# Designing a minibinder against a YybH family protein

Our target is a YybH family protein from Pseudonocardiaceae: MTTIGAVSAPPDFLAILDRVAVALDAIVAGDPGPYAALWADIDDVTLYGAWGTTERGHERVTRTFTWVASRFSDGTMEPPEYTVVVVSGGLGLTVGVERGVARVDGGPLQPITLRVTHGFRLLDGRWWLTHRHADHPPVDQRTL

We start from this minibinder: NKPMSEVAQVFLRILEFVRGNAQTATAEFRATWSRQLDKIERQVPRLPDSRETIEALQRLVQAVREALAEADRAEAQ

This is the structural model for those sequences.
């Protein structure tokens, strides 16, 4: 299963990307658990979140996912649309767009679009998330 | 021929993705997608879209359910 056409990546890395898709769907339904489980339990994981959060370390990062999930209900996500997938040595990088719908703070079902970079490390034979940088897309100032 | 709402477009892309991957996915992913389809099916009738669009999405939900069910049967054999 993949949303990435001609991009070649190791099968174990592609499998973790499939897990990411499931986890993002869960978080917009209010469940942070699957996503938190994909993050390495080490000190040098980082989050620069779309809601303005800045965190370092597994505890702070996963606690923030719990807060993020608590804002969402009734949501569902498309599989991420990746524009870059790169694996080199024990490092992985994905760049793409996450799209879906959810209620935020009990509001109406609304579209969600985020630009996202994920970093991954191969640790003890398994790929782990170690970095997320995301934003709600700002207005492109060339259109002003 | 009104444009599809943004929410309807998200549902369409999810449904097409699941349909395209149903025969090669694991049973675990098919189960996850079945739950995702349940969410979509409940919400489609409430969209602000035209009746034509709502009915097309409902037909697609059922076609995708049939694809998942066929993959489940093939694996059980």
């Amino acid at each position: 299963m993949t949303t990435i056409g001609a991009v070649s990546a190791p099968p174990d890395f592609l499998a973790i990307l499939d897990r990411v898709a499931v986890a993002l769907d869960a978080i917009v339904a209010g469940d942070p658990g699957p996503y938190a489980a994909l993050w390495a339990d080490i000190d040098d994981v980082t989050l620069y979140g779309a809601w303005g959060t800045t965190e370092r370390g597994h505890e702070r990062v996963t606690r923030t996912f719990t807060w993020v999930a608590s804002r969402f209900s009734d949501g569902t996500m498309e599989p991420p649309e990746y524009t870059v997938v790169v694996v080199s040595g024990g490092l992985g990088l994905t760049v793409g767009v996450e799209r879906g719908v959810a209620r935020v703070d009990g509001g109406p079902l609304q579209p969600i679009t985020l630009r996202v970079t994920h970093g991954f490390r191969l640790l003890d034979g398994r790929w782990w998330l170690t970095h997320r940088h995301a934003d709600h897309p700002p207005v492109d100032q060339r259109t002003l | 021929n009104k444009p599809m709402s943004e929410v309807a477009q998200v549902f369409l892309r999810i449904l097409e993705f699941v349909r395209g991957n149903a025969q090669t996915a694991t049973a675990e992913f098919r189960a996850t997608w079945s739950r995702q389809l349940d969410k979509i099916e409940r919400q489609v009738p409430r969209l602000p879209d035209s009746r034509e669009t709502i009915e097309a999405l409902q037909r697609l939900v059922q076609a995708v359910r049939e694809a998942l069910a066929e993959a489940d049967r093939a694996e059980a054999q």

All the structures and binding effects we discuss are predicted by computation, and none is measured.

## V10→M and N21→G

We begin on the binder's first helix, where V10 rests against target E78, G100 and V101, and N21 grazes target M1. As long as V10→M and N21→G are included, the binder is predicted to fall far short of the starting design.

No reliable binding arrangement emerges. Methionine may crowd valine's site, and glycine may loosen the helix. The starting design remains our template, the best design so far.

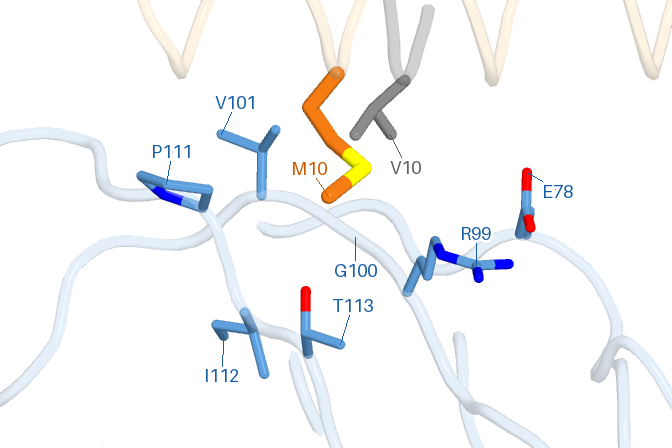
V10→M near target E78, G100 and V101, with the old side chain gray, the new one orange and target residues blue. The close-ups each come from a single predicted structure, whose polar contacts are dashed; the description keeps to bonds found in a majority of the models.

## F29→W and Q36→L

On the second helix, F29 lies against target D18 and V22, while Q36 hydrogen-bonds to target D25, T76 and the M77 backbone. When F29→W and Q36→L are modeled, the complex is strongly destabilized.

Tryptophan keeps only target D18, and leucine scarcely reaches target D25. The larger ring and the shorter, branched chain may both fit poorly, and we keep neither.

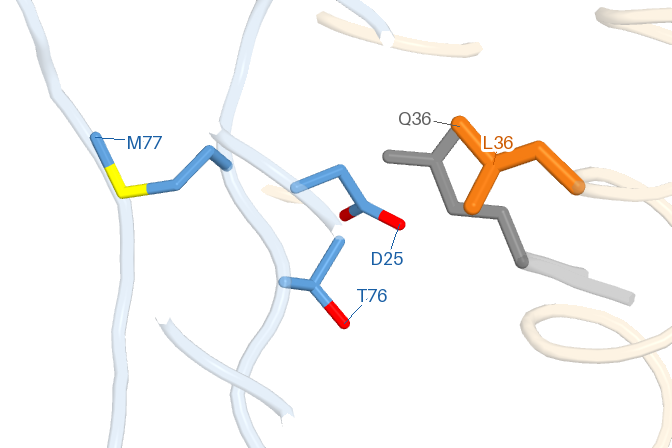
Q36→L beside target D25, T76 and M77.

## R13→N and Q43→R

Binder R13, on the first helix, forms a salt bridge with target E78, and Q43, on the second, touches target L109. Following R13→N and Q43→R, the complex shows essentially unchanged predicted binding, so the template stays.

The binder shifts, with N13 hydrogen-bonding to target E78 and R43 to the backbone of target D74 and G75. These bonds may offset the lost salt bridge.

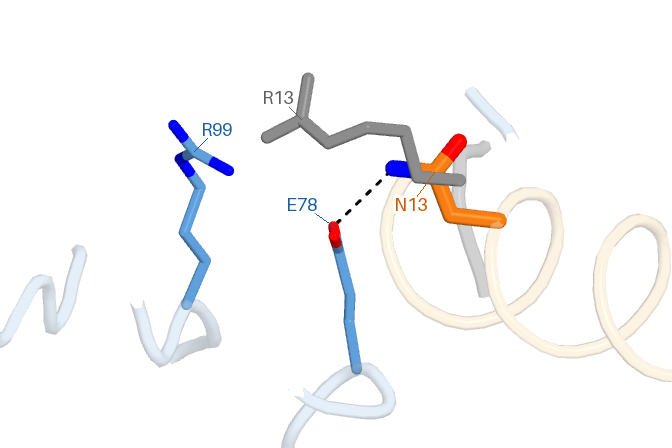
R13→N beside target E78 and R99.

## R13→Y and F17→L

Here we again replace the partner of target E78, along with F17, which sits a turn further on against target M1 and P79. The R13→Y, F17→L variant is expected to lose much of its affinity.

It has no dependable placement, so contacts cannot explain the loss. Giving up a charge pair and a ring against proline together may cost too much.

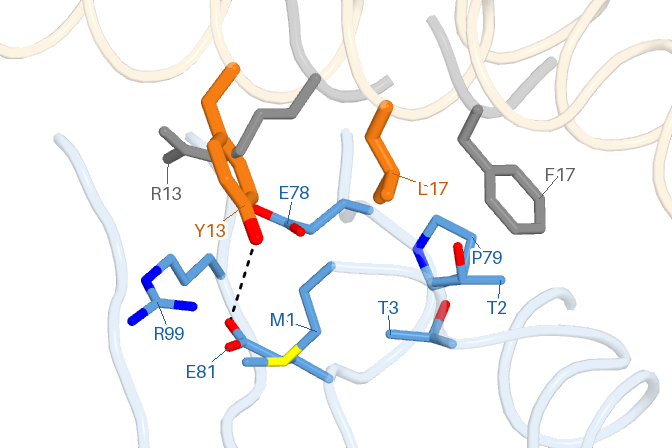
R13→Y and F17→L near target M1, E78 and P79.

## V10→Y and F11→V

Binder V10 and F11 both touch target V101, and F11 also covers target T76. As long as V10→Y and F11→V are included, the binder is predicted to underperform the template badly.

No convincing complex forms in the model. We have moved the bulk over by one position, which plausibly crowds one site and leaves the other underfilled.

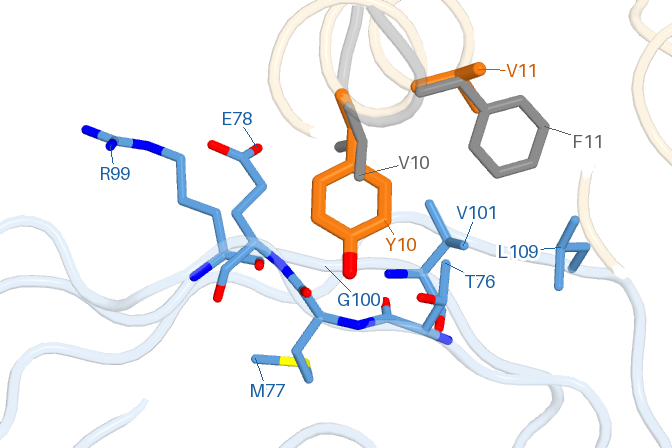
V10→Y and F11→V laid onto the earlier design's pose, near target T76, E78 and V101.

## V7→T and F17→Y

Along the first helix, V7 meets target V101, and F17 meets target M1 and P79. When V7→T and F17→Y are modeled, the complex is greatly destabilized.

The binder's position becomes uncertain. Each mutation brings a hydroxyl to a nonpolar contact, where it may be buried without a partner.

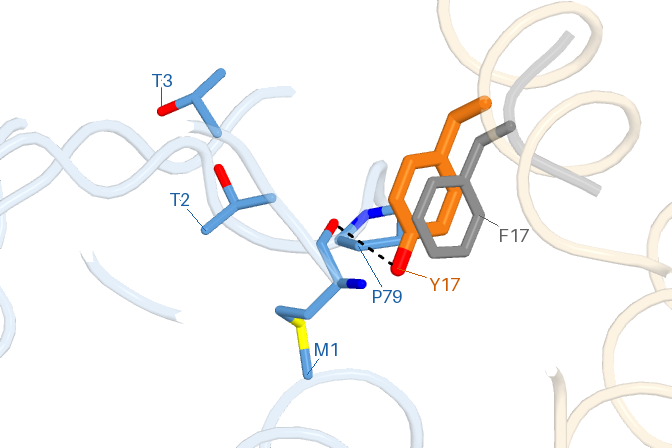
F17→Y near target M1, T3 and P79.

## F17→H and K39→R

Now we change that ring against target M1 and P79 together with second-helix K39, which pairs with target D25 and hydrogen-bonds to the target's G75 backbone. Following F17→H and K39→R, the complex shows improved predicted binding, and this becomes our template.

Histidine stays against target P79. Arginine preserves lysine's interactions and adds target A29, while binder V7 picks up target L109. Arginine's broad charged group may fill this site better, although we cannot divide the credit between the mutations.

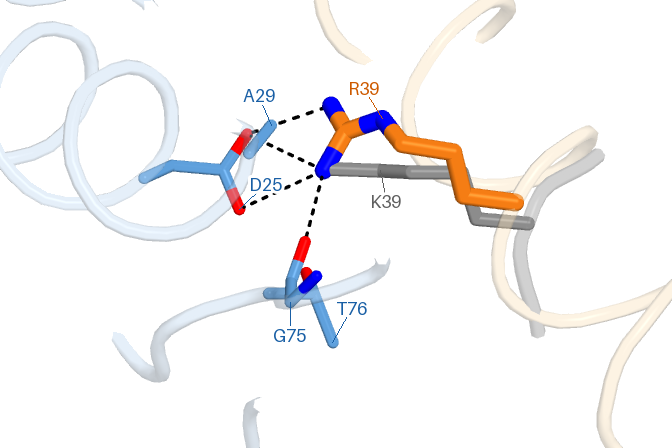
K39→R among target D25, A29 and G75.

## N21→I and R46→P

Binder N21 only brushes target M1, and R46, on the second helix, sits near another positive charge, target R103. The N21→I, R46→P variant is predicted to lose affinity, so we leave it behind.

Neither new residue holds a lasting contact. Proline removes the repulsion, but it lacks a backbone amide hydrogen and may disturb the helix.

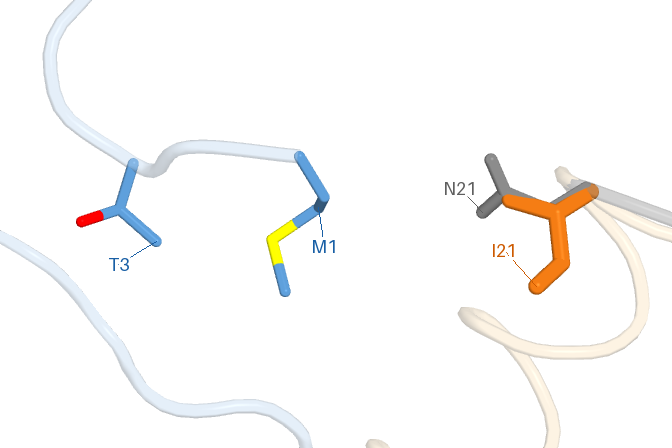
N21→I near target M1 and T3.

## F29→Y and Q36→N

We return to F29, against target D18 and V22, and Q36, bonded to target D25, T76 and M77. With F29→Y and Q36→N included, the binder is predicted to trail the template by a wide margin.

Tyrosine retains only target V22 and asparagine only target D25, while binder E28 loses its salt bridge to target R19. Asparagine may be too short to span its site, and tyrosine's hydroxyl may add to the trouble.

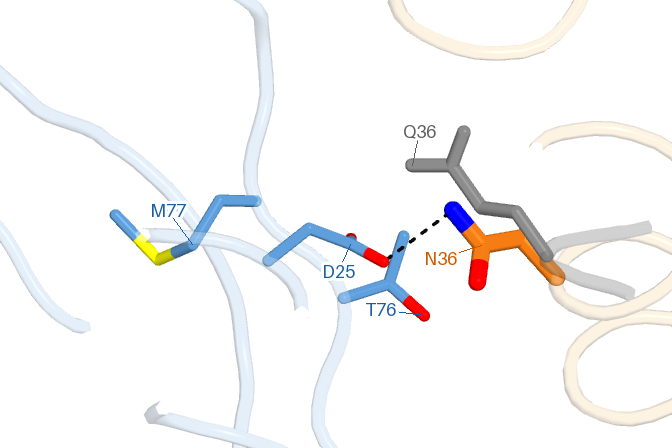
Q36→N beside target D25, T76 and M77.

## I14→A and T32→S

First-helix I14 lies across target T76, M77 and E78, and second-helix T32 touches target V22. When I14→A and T32→S are modeled, the complex is stabilized, and we carry both forward.

The smaller residues hardly touch the target, but look at their neighbors. Binder Q36 trades its hydrogen bond with target T76 for packing, binder I40 joins it there, and binder Q43 bonds to target R103. Less bulk may let the second helix settle closer.

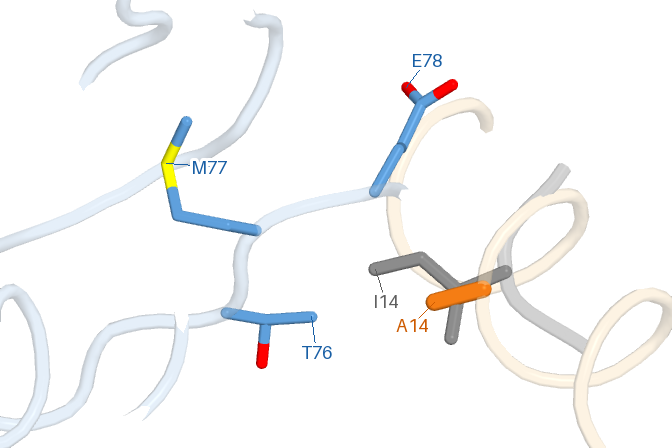
I14→A beside target T76, M77 and E78.

## K2→R and Q43→E

Binder K2 sits in a loop without a regular target partner, while Q43 bonds to target R103 and touches target L109. Following K2→R and Q43→E, predicted binding is about the same, and the template stands.

Glutamate keeps the L109 contact and forms a salt bridge with target R103. It also approaches target D74, whose negative charge may cancel the benefit.

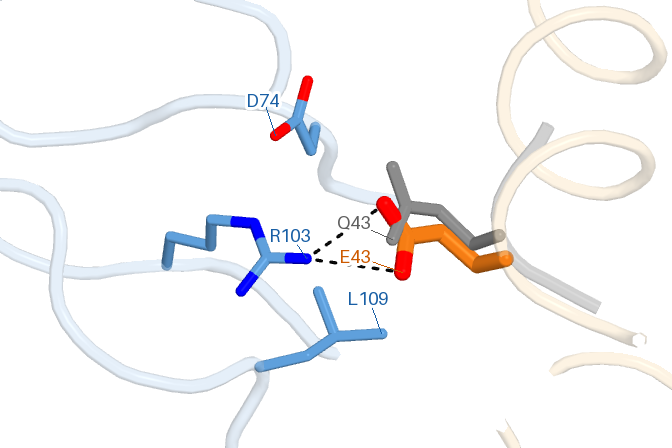
Q43→E among target D74, R103 and L109.

## T24→G and Q36→M

First-helix T24 has no consistent target contact. Binder Q36 rests on target D25 and T76, hydrogen-bonding to D25 and the target's M77 backbone. The T24→G, Q36→M variant is expected to roughly keep the template's affinity, and does not replace it.

Methionine lies against target D25 and T76 without those hydrogen bonds. Recall that leucine and asparagine appeared in much poorer variants: reach and a slender shape may matter more here than polarity.

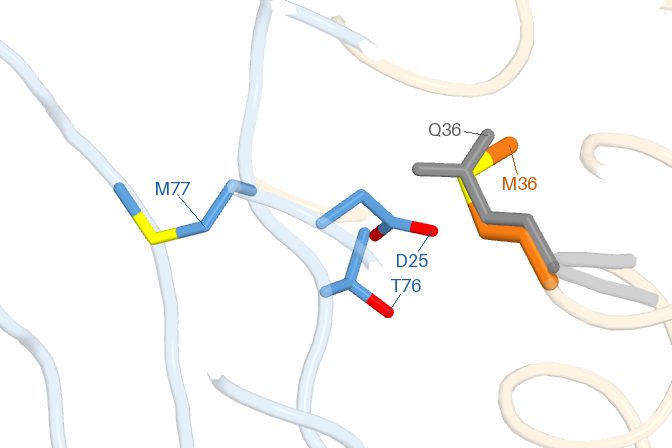
Q36→M beside target D25, T76 and M77.

## V10→L and R39→K

Binder V10 still nestles against target E78, G100 and V101, and R39 engages target D25, A29 and G75. As long as V10→L and R39→K are included, the binder is predicted to do far worse than the template.

Both mutations are conservative, yet no trustworthy arrangement remains. Even leucine may be too large at position 10, though the return to lysine could also contribute.

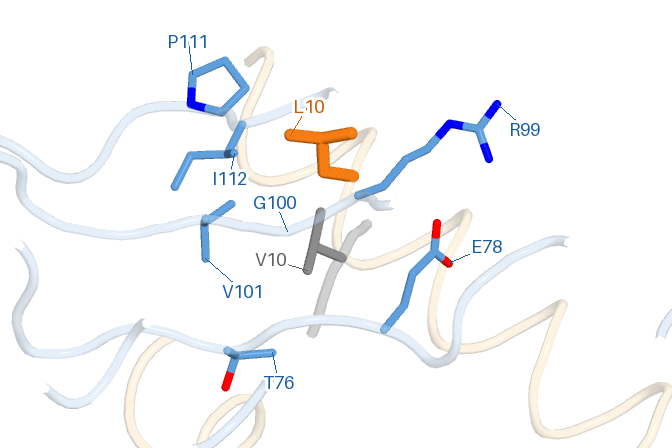
V10→L near target E78, G100 and V101.

## R39→K and I40→E

Next to R39, with its salt bridge to target D25, binder I40 leans on target T76. When R39→K and I40→E are modeled, the complex is severely destabilized.

Lysine keeps arginine's partners, and glutamate hydrogen-bonds to target T76. Binder Q36, however, exchanges its bonds to target D25 and M77 for one to T76. A charge at a nonpolar position may unsettle this patch, but we cannot rule out lysine's part.

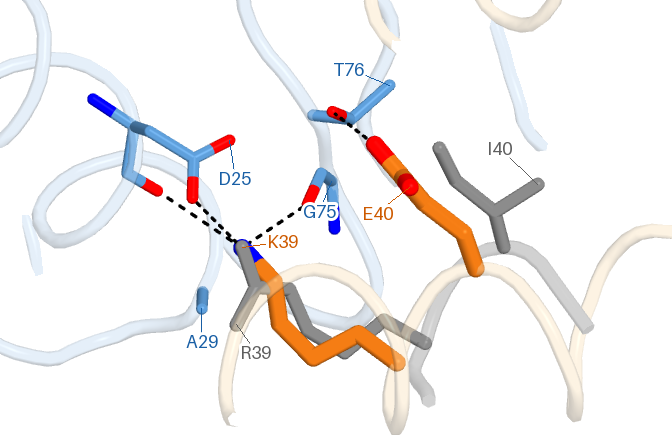
R39→K and I40→E among target D25, A29, G75 and T76.

## V10→Y and R13→H

Binder V10 and R13 both press against target E78, with R13 supplying the opposite charge. Following V10→Y and R13→H, the complex shows sharply impaired predicted binding.

We get no reliable contacts to inspect. Tyrosine probably overfills valine's space, and the mostly neutral histidine is unlikely to keep the salt bridge.

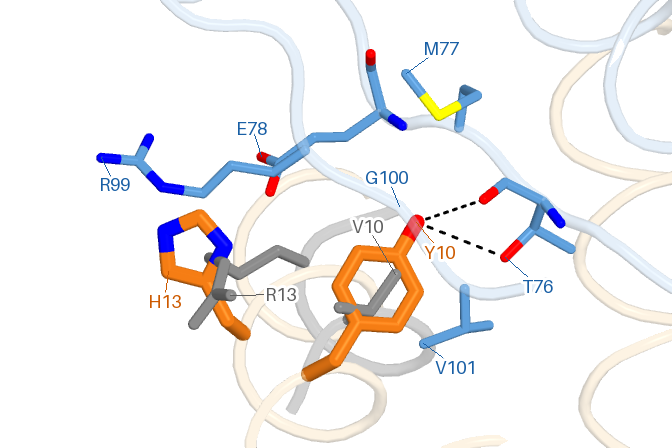
V10→Y and R13→H near target E78, G100 and V101.

## E6→W and N21→V

Toward opposite ends of the first helix, E6 touches target P111 and N21 now rests on target M1. The E6→W, N21→V variant is predicted to lose a great deal of affinity.

Tryptophan spreads over target G100, V101 and P111, while valine just brushes target D18. The binder shifts, separating its F11 from target V101 and its E28 from target R19. The added packing seems to come at the expense of established contacts.

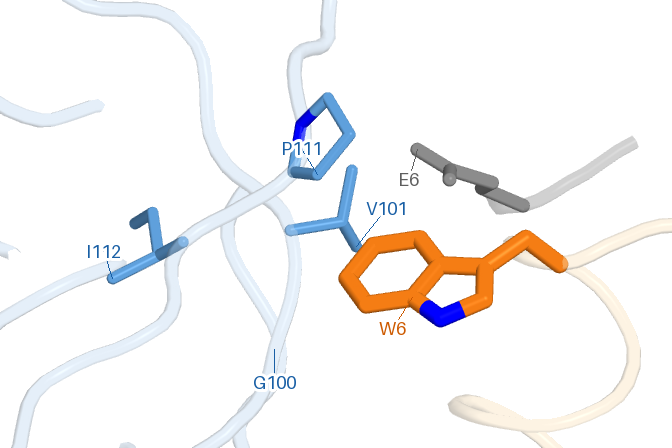
E6→W near target G100, V101 and P111.

## V10→D and R13→M

Consider again V10, against target E78, G100 and V101, and R13, paired with that same E78. With V10→D and R13→M included, the binder is predicted to fall far below the template.

Its placement is unresolved. A likely problem is that aspartate brings negative charge toward target E78 just as methionine removes the balancing positive charge.

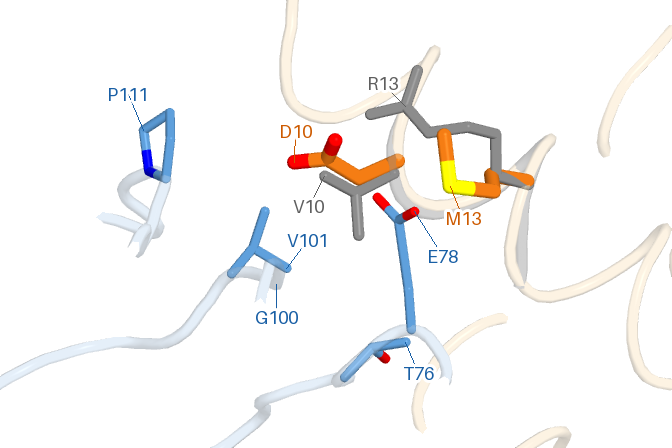
V10→D and R13→M laid onto the earlier design's pose, near target E78, G100 and V101.

## The design with I14→A, F17→H, T32→S and K39→R

Our best design carries these four mutations, has a confidently modeled interface, and is predicted to bind far better than the starting design.

Here is its sequence: NKPMSEVAQVFLRALEHVRGNAQTATAEFRASWSRQLDRIERQVPRLPDSRETIEALQRLVQAVREALAEADRAEAQ

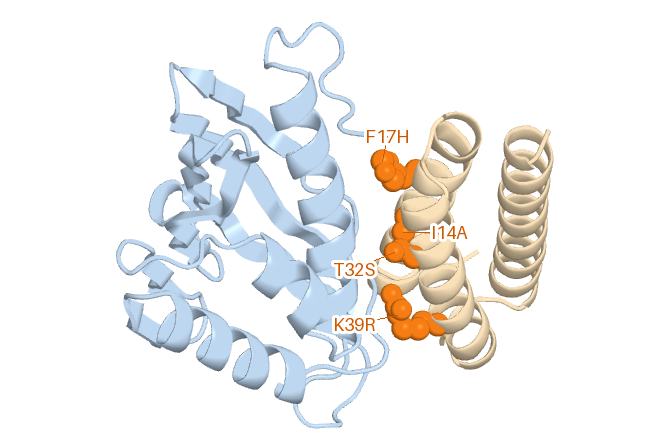
The final complex, with the target pale blue, the binder pale orange and side chains that differ from the start as orange spheres.

So what does this target want? On the binder's first helix, the predictions favor a compact valine at 10 against target E78, G100 and V101, flanked by nonpolar V7 and F11. Every larger or charged replacement at 10 fares badly, though always alongside another mutation. Position 13 suits a partner for target E78, either arginine or, in one pairing, asparagine. Position 17 suits a modest ring against target P79.

On the second helix, they favor phenylalanine at 29, a long, slender glutamine or methionine at 36, arginine at 39 facing target D25, and isoleucine at 40 against target T76. Binder E28 supplies a salt bridge to target R19, and position 43 accepts several polar side chains. Small residues at 14 and 32, tested together, appear to let the surfaces close up.

The predictions argue against extra bulk at 6, 10 or 29, negative charge at 10 or 40, shorter side chains at 36, and proline within the second helix. Each of those cautions is an inference from paired mutations.